User: What surface does this antibody Fv cover on its target, an acylphosphatase from Synergistota?

Target: MGDHKCVRVIITGIVQGVGFRWRARRTAMALDVHGWIRNRPDGSVEAVLQGPSNLVDEMLDWVSKGPPGAVVMGITTSPCEADPDLPDFQILGSG

Starting Fv: VH: QVQLVQSGAEVKKPGASVKVSCKAFGYTFTSYLIHWVRQAPGQGLEWVGWINPLRGKTNYAQKFQGRVTMTRDTSISTAYMELSRLRSDDTAVYYCARDLPQDWSFAIWGQGTMVTVSS VL: DIQMTQSPSSVSASVGDRVTIACRASESIGNFLNWYQQRPGKAPQLLIYAASFLHSGVPSRFSGSGSGTDFTLTINSLQPEDFATYYCQQEIFEPFTFGGGTKLEIK

Folding the sequences together gives this model.
């Protein structure tokens, strides 16, 4: 309810070049979920999602389905340490 | 069945305010954004803003900043749009619409509310 | 703001014709483009999302194509019920702007 969490997620499949990061950022900002998202060189997408637990869960559900044109083949999640200084949801450069 | 039902037509004088309601049926109201879109007579469509009913977060087109307020009452699954300091060029049909979560396309629309601003 | 330019502003066609409607964005919007149909006196209805995906229940004679700045809506074998105004809309940058519309009139 009022509890927060931080989740790191790796998304595999046909997930780059399909507008994934941009649609994710817009969704995260509407949900007030903080964090970041980036493409990885191996073709996966990596994100950190932080916020109220129920809103992070809604964002994870969005990520599991992906935008139109994406094919999400796998999702790996792990907890992360919350960063209270994250200002919003950002698209980062490839790493 | 999913639907959005809006309040009835309004006639207002310049300088007044109008508050349009949009009641949601058939889905979990707090799980989807509500967008507001208007259409002046014989004209195209213009996006006004959105509200997330869960926590009341809003985002308004810059054109309407300072004149529009979007609110909601989750106990009756109803979103509201209030537009103040009305002018004649605010005469329009005002629609509420619910997005699809994966692409923010407007798949569900209310029937529209005609707001007429005239002296 | 991203400007969306539709052409033509109106078109007259006969039942059975193939009609194309163009939409151009003032800057790249990827595939973040939706098409709506609005019949007189009615709310708009979603036809196509993400440039090329048909919304549930939309007849297969409708199709969308394009990416970046140039998009088309095609109606194959026009039917009497397709008399309406068609709008494109970008959804990448707020405000989510619409094209000016294309009124399709049946001869």

Reply: It covers two helices and their neighbouring loops, a surface mixing charged and nonpolar side chains. All structures and binding changes here are computed, and none is confirmed by measurement.

Numbering is sequential along each chain, not an antibody scheme. Binder residues are marked heavy-chain or light-chain, and unmarked residues are the target's. Each trial modifies the incumbent, the best design so far.

User: Is complex formation favoured or disfavoured by heavy-chain Q102L with D103G?

Reply: Neither, as predicted, so the start remains the incumbent. Leucine still touches W62 but loses glutamine's packing on K65 and hydrogen bonds to the W62 and G66 backbones. Glycine gives up P68. The contacts don't explain why these losses cost so little.

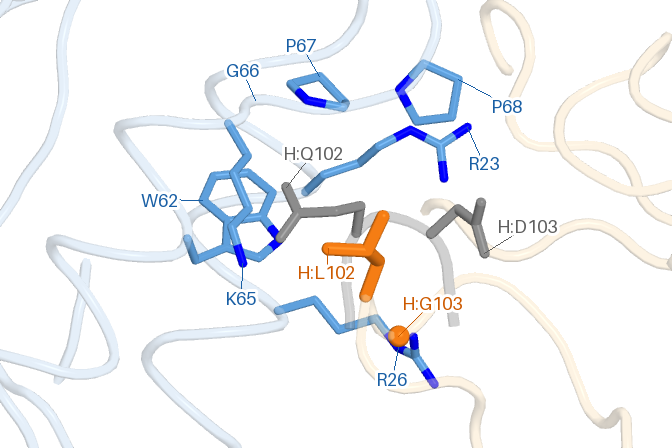
Heavy-chain Q102L and D103G near W62, K65 and P68, with old side chains gray, new ones orange and target residues blue. Each close-up shows one of several predicted models, with close polar atoms joined by dashes; a bond that most other predictions lack is treated as absent in the text.

User: Does heavy-chain N52Q reduce affinity?

Reply: No, it raises predicted affinity and is carried forward. This CDR-H2 residue's hydrogen bond moves from the backbone of A30 to that of M29, and heavy-chain W104 gains hydrogen bonds to T27 and the R23 backbone. The longer amide may let the Fv settle differently against the helix.

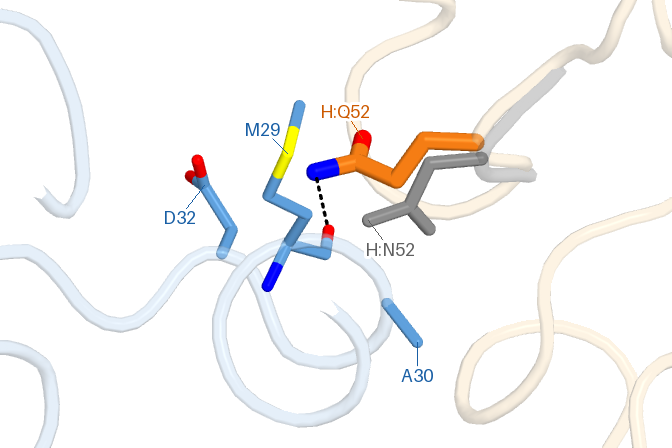
Heavy-chain N52Q near M29 and A30, with the old binder laid onto the new pose.

User: Suppose light-chain E91Y were present. Would the Fv become a poorer binder?

Reply: Yes, a far poorer one in the prediction, and the incumbent stays. Glutamate in CDR-L3 forms salt bridges with R23 and R26, which a bulky, neutral tyrosine cannot do. That is a plausible cause, but the variant has no reliable modelled placement to inspect.

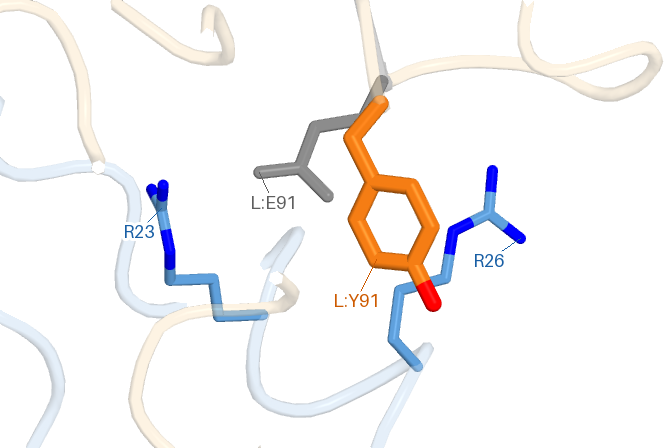
Light-chain E91Y beside R23 and R26.

User: Verdict on light-chain A50W?

Reply: Strongly detrimental to predicted binding, so it is dropped. The small CDR-L2 alanine rests against P68. Tryptophan may not fit there, though the resulting complex is too uncertain to show its contacts.

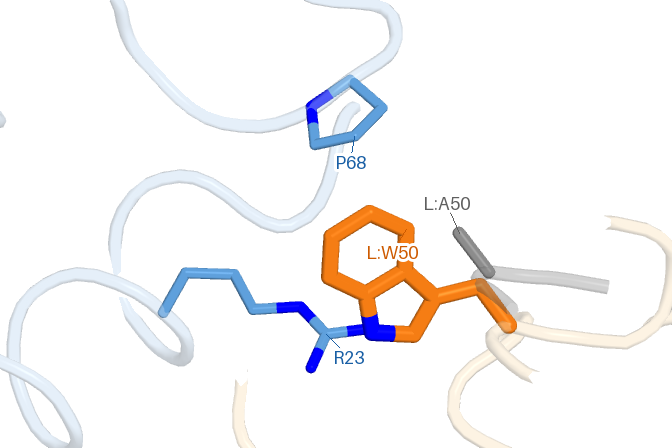
Light-chain A50W beside R23 and P68.

User: Consider heavy-chain D99W with light-chain Y49L. Does the pair raise, lower or preserve binding?

Reply: It lowers predicted binding sharply, and neither is kept. In the incumbent, the aspartate pairs with R26 and the framework tyrosine lies against P68. The variant cannot be placed with confidence, and either replacement could be responsible.

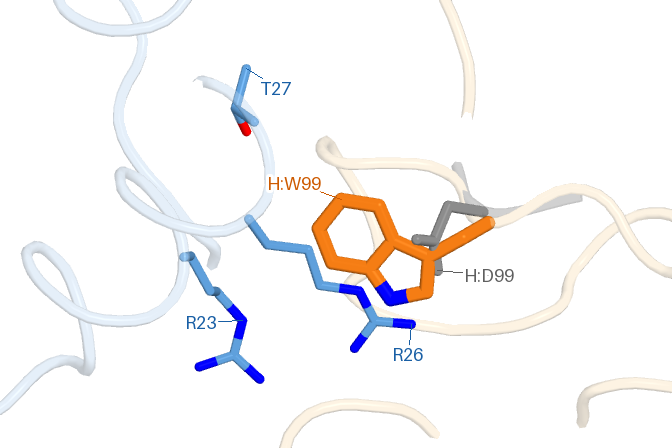
Heavy-chain D99W near R23, R26 and T27, with the variant laid onto the earlier design's pose.

User: Does heavy-chain W104F favour or disfavour the complex?

Reply: Neither; computed binding is about the same, and tryptophan stays. Phenylalanine keeps contact with R23 but loses R26 and the hydrogen bonds to T27 and the R23 backbone, while heavy-chain L33 picks up M29. An aromatic ring may matter more here than those bonds.

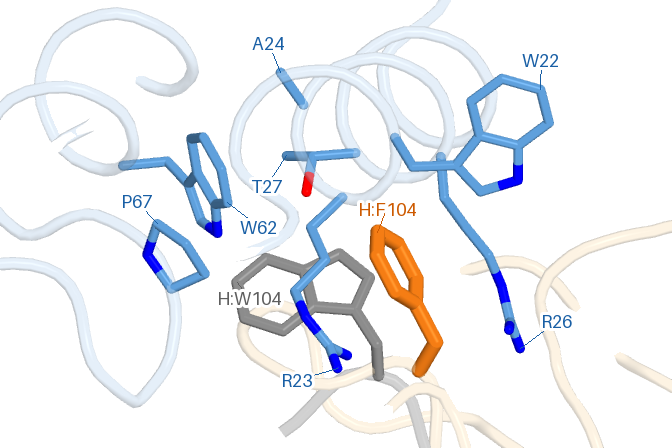
Heavy-chain W104F among R23, R26 and T27.

User: Does heavy-chain R55I reduce affinity?

Reply: No, predicted affinity rises greatly, making this the incumbent. Arginine's salt bridge with D32 gives way to isoleucine packed against L31, D32 and L55, suggesting that this patch suits a nonpolar side chain.

The neighbours rearrange too. Heavy-chain L54 reaches the target's L55, heavy-chain W50 shifts from M29 to A30, and heavy-chain K57 takes over the M29 backbone hydrogen bond from heavy-chain Q52.

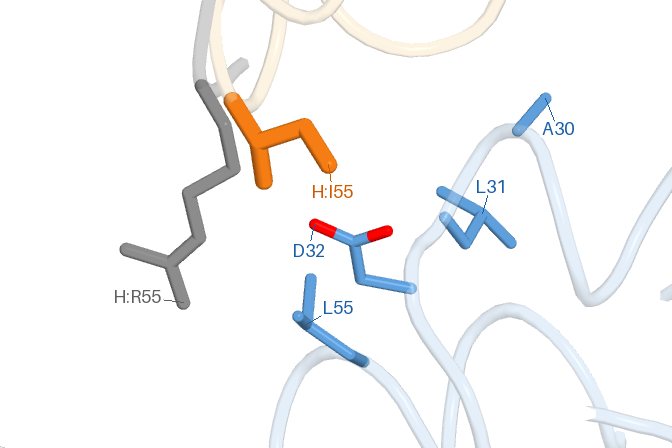
Heavy-chain R55I near the target's L31, D32 and L55, with the old binder laid onto the new pose.

User: Suppose light-chain F32D were present. Would binding suffer?

Reply: Yes, severely by prediction, so phenylalanine stays. Its ring in CDR-L1 lies across W22, R23 and R26, whereas aspartate offers only a salt bridge to R23. A complementary charge apparently cannot make up for that broad packing.

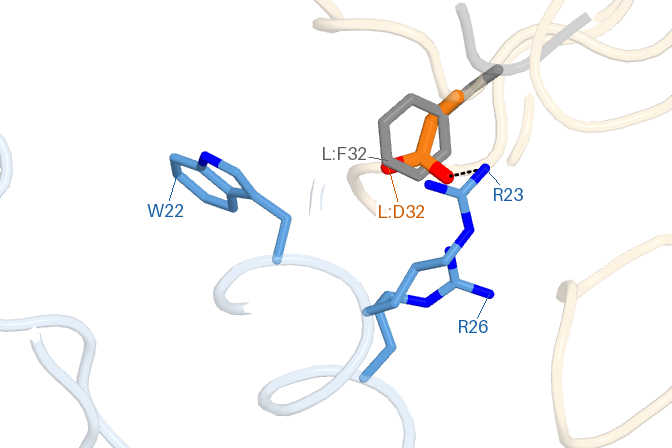
Light-chain F32D beside W22, R23 and R26.

User: Verdict on light-chain A50N?

Reply: Neutral in the prediction, and not adopted. Asparagine keeps the P68 contact and hydrogen-bonds to R23, but light-chain N31 loses its own bond to that arginine. The gain and loss may cancel.

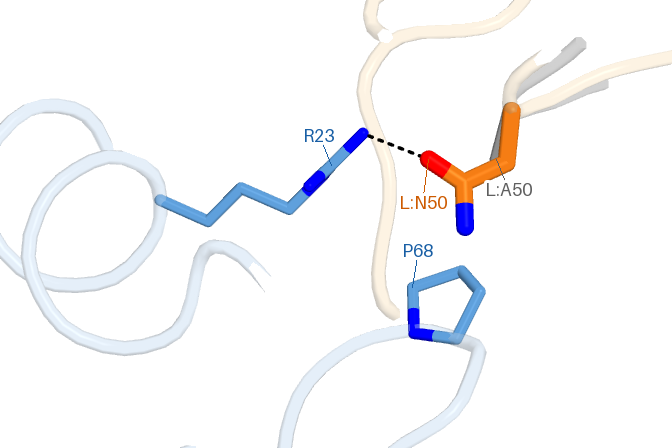
Light-chain A50N beside R23 and P68.

User: Consider heavy-chain S31K with light-chain E91D. What happens to binding?

Reply: Predicted binding improves, and both enter the incumbent. The CDR-H1 serine only grazes E58, while the longer, positive lysine forms salt bridges with E58 and D61. Aspartate retains glutamate's salt bridge and backbone hydrogen bond to R26. The new charge pairs are a plausible reason, but neither replacement is tested alone.

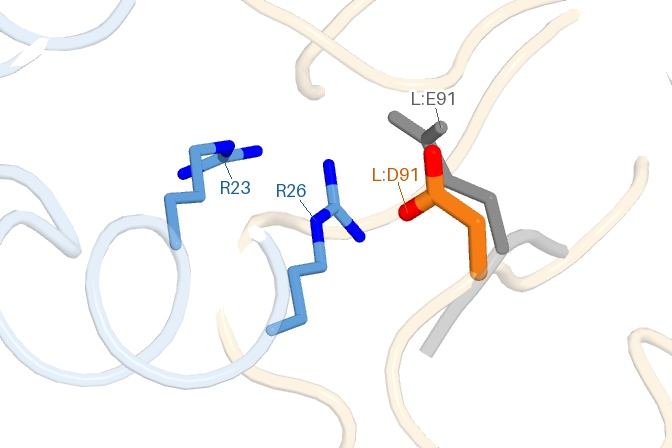
Light-chain E91D beside R23 and R26.

User: Is complex formation favoured or disfavoured by heavy-chain Q102W?

Reply: Disfavoured, as computed, so glutamine stays. Tryptophan lies against P67 and P68, abandoning the packing on W62 and K65 and the hydrogen bonds to the W62 and G66 backbones. Since the tolerated leucine also lacks those bonds, leaving W62 may be the costlier change.

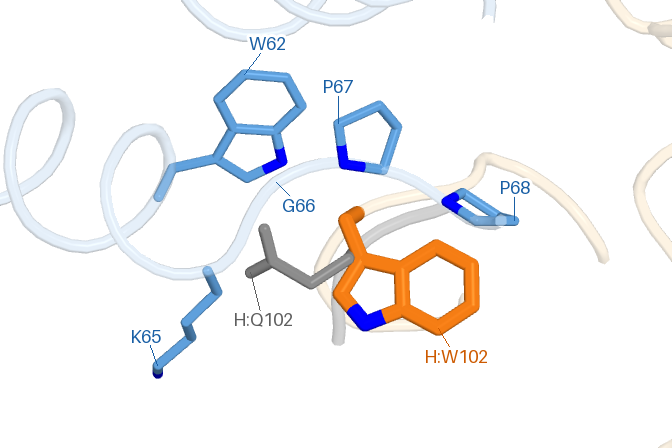
Heavy-chain Q102W near W62, K65, G66, P67 and P68.

User: Does heavy-chain W104Q reduce affinity?

Reply: Yes, predicted affinity falls, and the incumbent stands. Glutamine touches R26 and hydrogen-bonds to it but lacks tryptophan's contact with A30, and heavy-chain D103 loses its salt bridge to R23. Given that phenylalanine is tolerated, this suggests a need for a broad nonpolar face.

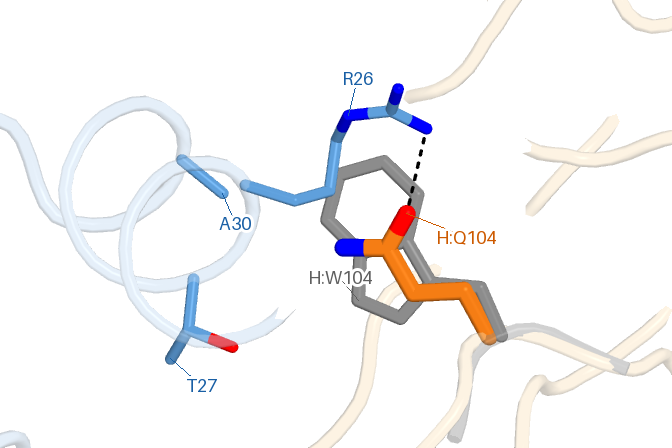
Heavy-chain W104Q near R26, T27 and A30.

User: Suppose light-chain F32D and F53Y were both present. Would this be a poorer binder?

Reply: Yes, a much poorer one is predicted, and both are discarded. Aspartate again trades packing across W22, R23 and R26 for a salt bridge to R23. Tyrosine keeps P68 but loses G69. Light-chain F32D is very costly alone, so the tyrosine's effect is unclear.

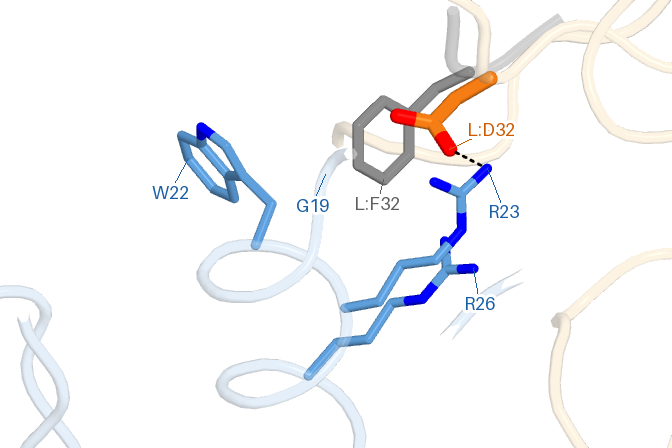
Light-chain F32D near G19, W22, R23 and R26.

User: Verdict on heavy-chain W104Y with light-chain F32R?

Reply: Highly detrimental as modelled, so the incumbent holds. Tyrosine only brushes R23 and R26, where tryptophan packs against R26 and A30. Arginine removes the phenylalanine's packing and puts a positive charge near R23, and heavy-chain D103 loses P68 and its R26 salt bridge. Repulsion and lost packing may both contribute.

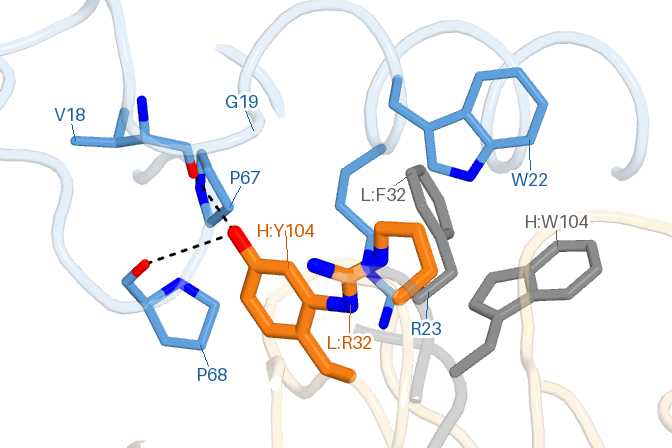
Heavy-chain W104Y and light-chain F32R near W22, R23 and P68, with the old binder laid onto the new pose.

User: Consider light-chain D91E with I92K. Is binding raised, lowered or preserved?

Reply: Preserved, by prediction, leaving the incumbent unchanged. Glutamate keeps the bonds to R26 and adds a salt bridge to R23. Lysine, like isoleucine, lies against W22 and hydrogen-bonds to it through its own backbone. Either acid appears to serve at light-chain position 91.

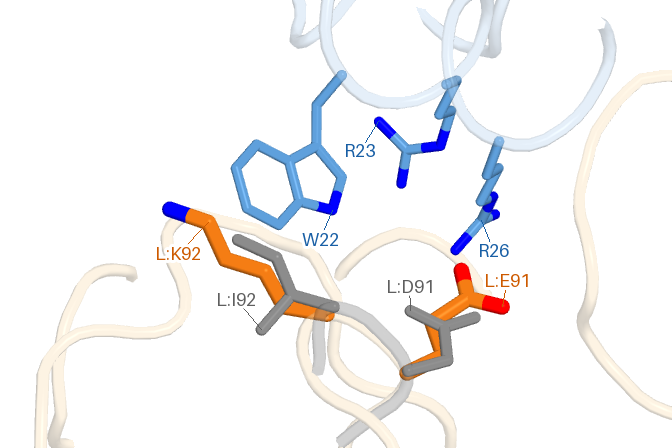
Light-chain D91E and I92K beside W22, R23 and R26.

User: Does heavy-chain D103S favour or disfavour the complex?

Reply: Neither; expected binding is about level, and aspartate stays. Serine loses the salt bridges to R23 and R26, but its backbone hydrogen-bonds to both and it still touches P68. Together with new hydrogen bonds from heavy-chain P101 and Q102 to W62, that may compensate.

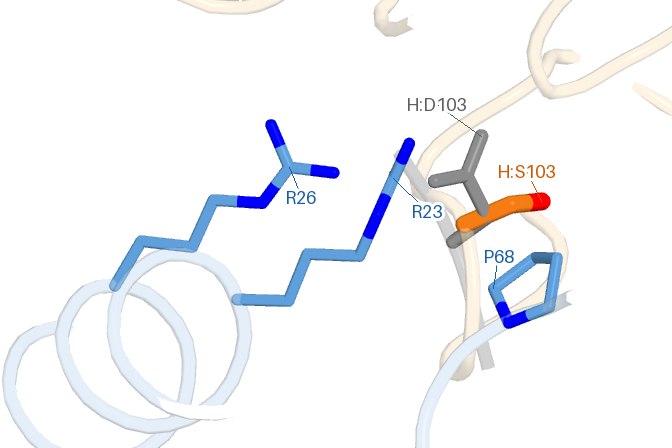
Heavy-chain D103S near R23, R26 and P68.

User: Do light-chain N31Y and I92R reduce affinity?

Reply: Yes, they reduce computed affinity and are left out. Tyrosine loses asparagine's hydrogen bond to R23 and finds no lasting contact, while arginine preserves the interactions with W22. Light-chain F32 also slips off R26. The cost cannot be assigned to either replacement alone.

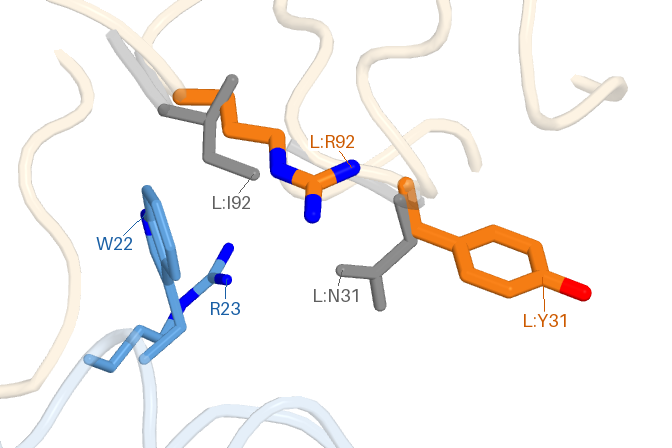
Light-chain N31Y and I92R beside W22 and R23.

User: Suppose heavy-chain Q102A and light-chain Y49T were present. Would binding be poorer?

Reply: Yes, far poorer in the prediction, so neither is kept. Alanine touches only P67 in place of glutamine's hold on W62, K65 and G66, and threonine scarcely reaches the tyrosine's partner, P68. Heavy-chain D103 also loses its salt bridges to R23 and R26. Shortening both side chains probably leaves this loop of the target poorly supported.

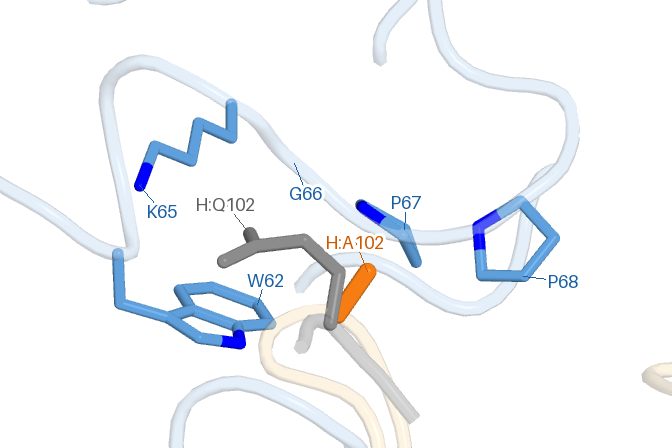
Heavy-chain Q102A near W62, K65, G66 and P67.

User: Which design is best overall?

Reply: The one carrying heavy-chain S31K, N52Q and R55I with light-chain E91D. It is predicted to bind far better than the start, and its interface is modelled with confidence.

Final Fv: VH: QVQLVQSGAEVKKPGASVKVSCKAFGYTFTKYLIHWVRQAPGQGLEWVGWIQPLIGKTNYAQKFQGRVTMTRDTSISTAYMELSRLRSDDTAVYYCARDLPQDWSFAIWGQGTMVTVSS VL: DIQMTQSPSSVSASVGDRVTIACRASESIGNFLNWYQQRPGKAPQLLIYAASFLHSGVPSRFSGSGSGTDFTLTINSLQPEDFATYYCQQDIFEPFTFGGGTKLEIK

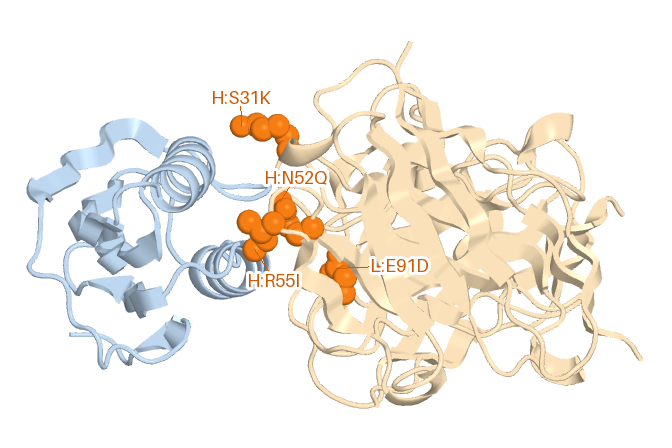
The whole final complex, with the target pale blue, the binder pale orange and side chains that differ from the start as orange spheres.

User: What does this target want from a binder?

Reply: Around W22, R23 and R26, the predictions favour aromatic packing together with an acid: phenylalanine at light-chain 32, tryptophan or phenylalanine at heavy-chain 104, and aspartate or glutamate at light-chain 91. The acid at heavy-chain 103 appears replaceable by serine.

Near A30, L31 and L55, they favour nonpolar isoleucine at heavy-chain 55 and glutamine at heavy-chain 52. Lysine at heavy-chain 31 complements E58 and D61, though its support comes from a paired replacement. Heavy-chain 102 seems best kept against W62, and light-chain 49 and 50 against P68, as a tyrosine and a small residue respectively; the evidence for that tyrosine also comes only from pairs.

They disfavour either charge at light-chain 32, tyrosine at light-chain 91, glutamine at heavy-chain 104, and tryptophan at light-chain 50 or heavy-chain 102. Around the target's arginines, trading a well-packed ring for a new polar bond is predicted to weaken binding.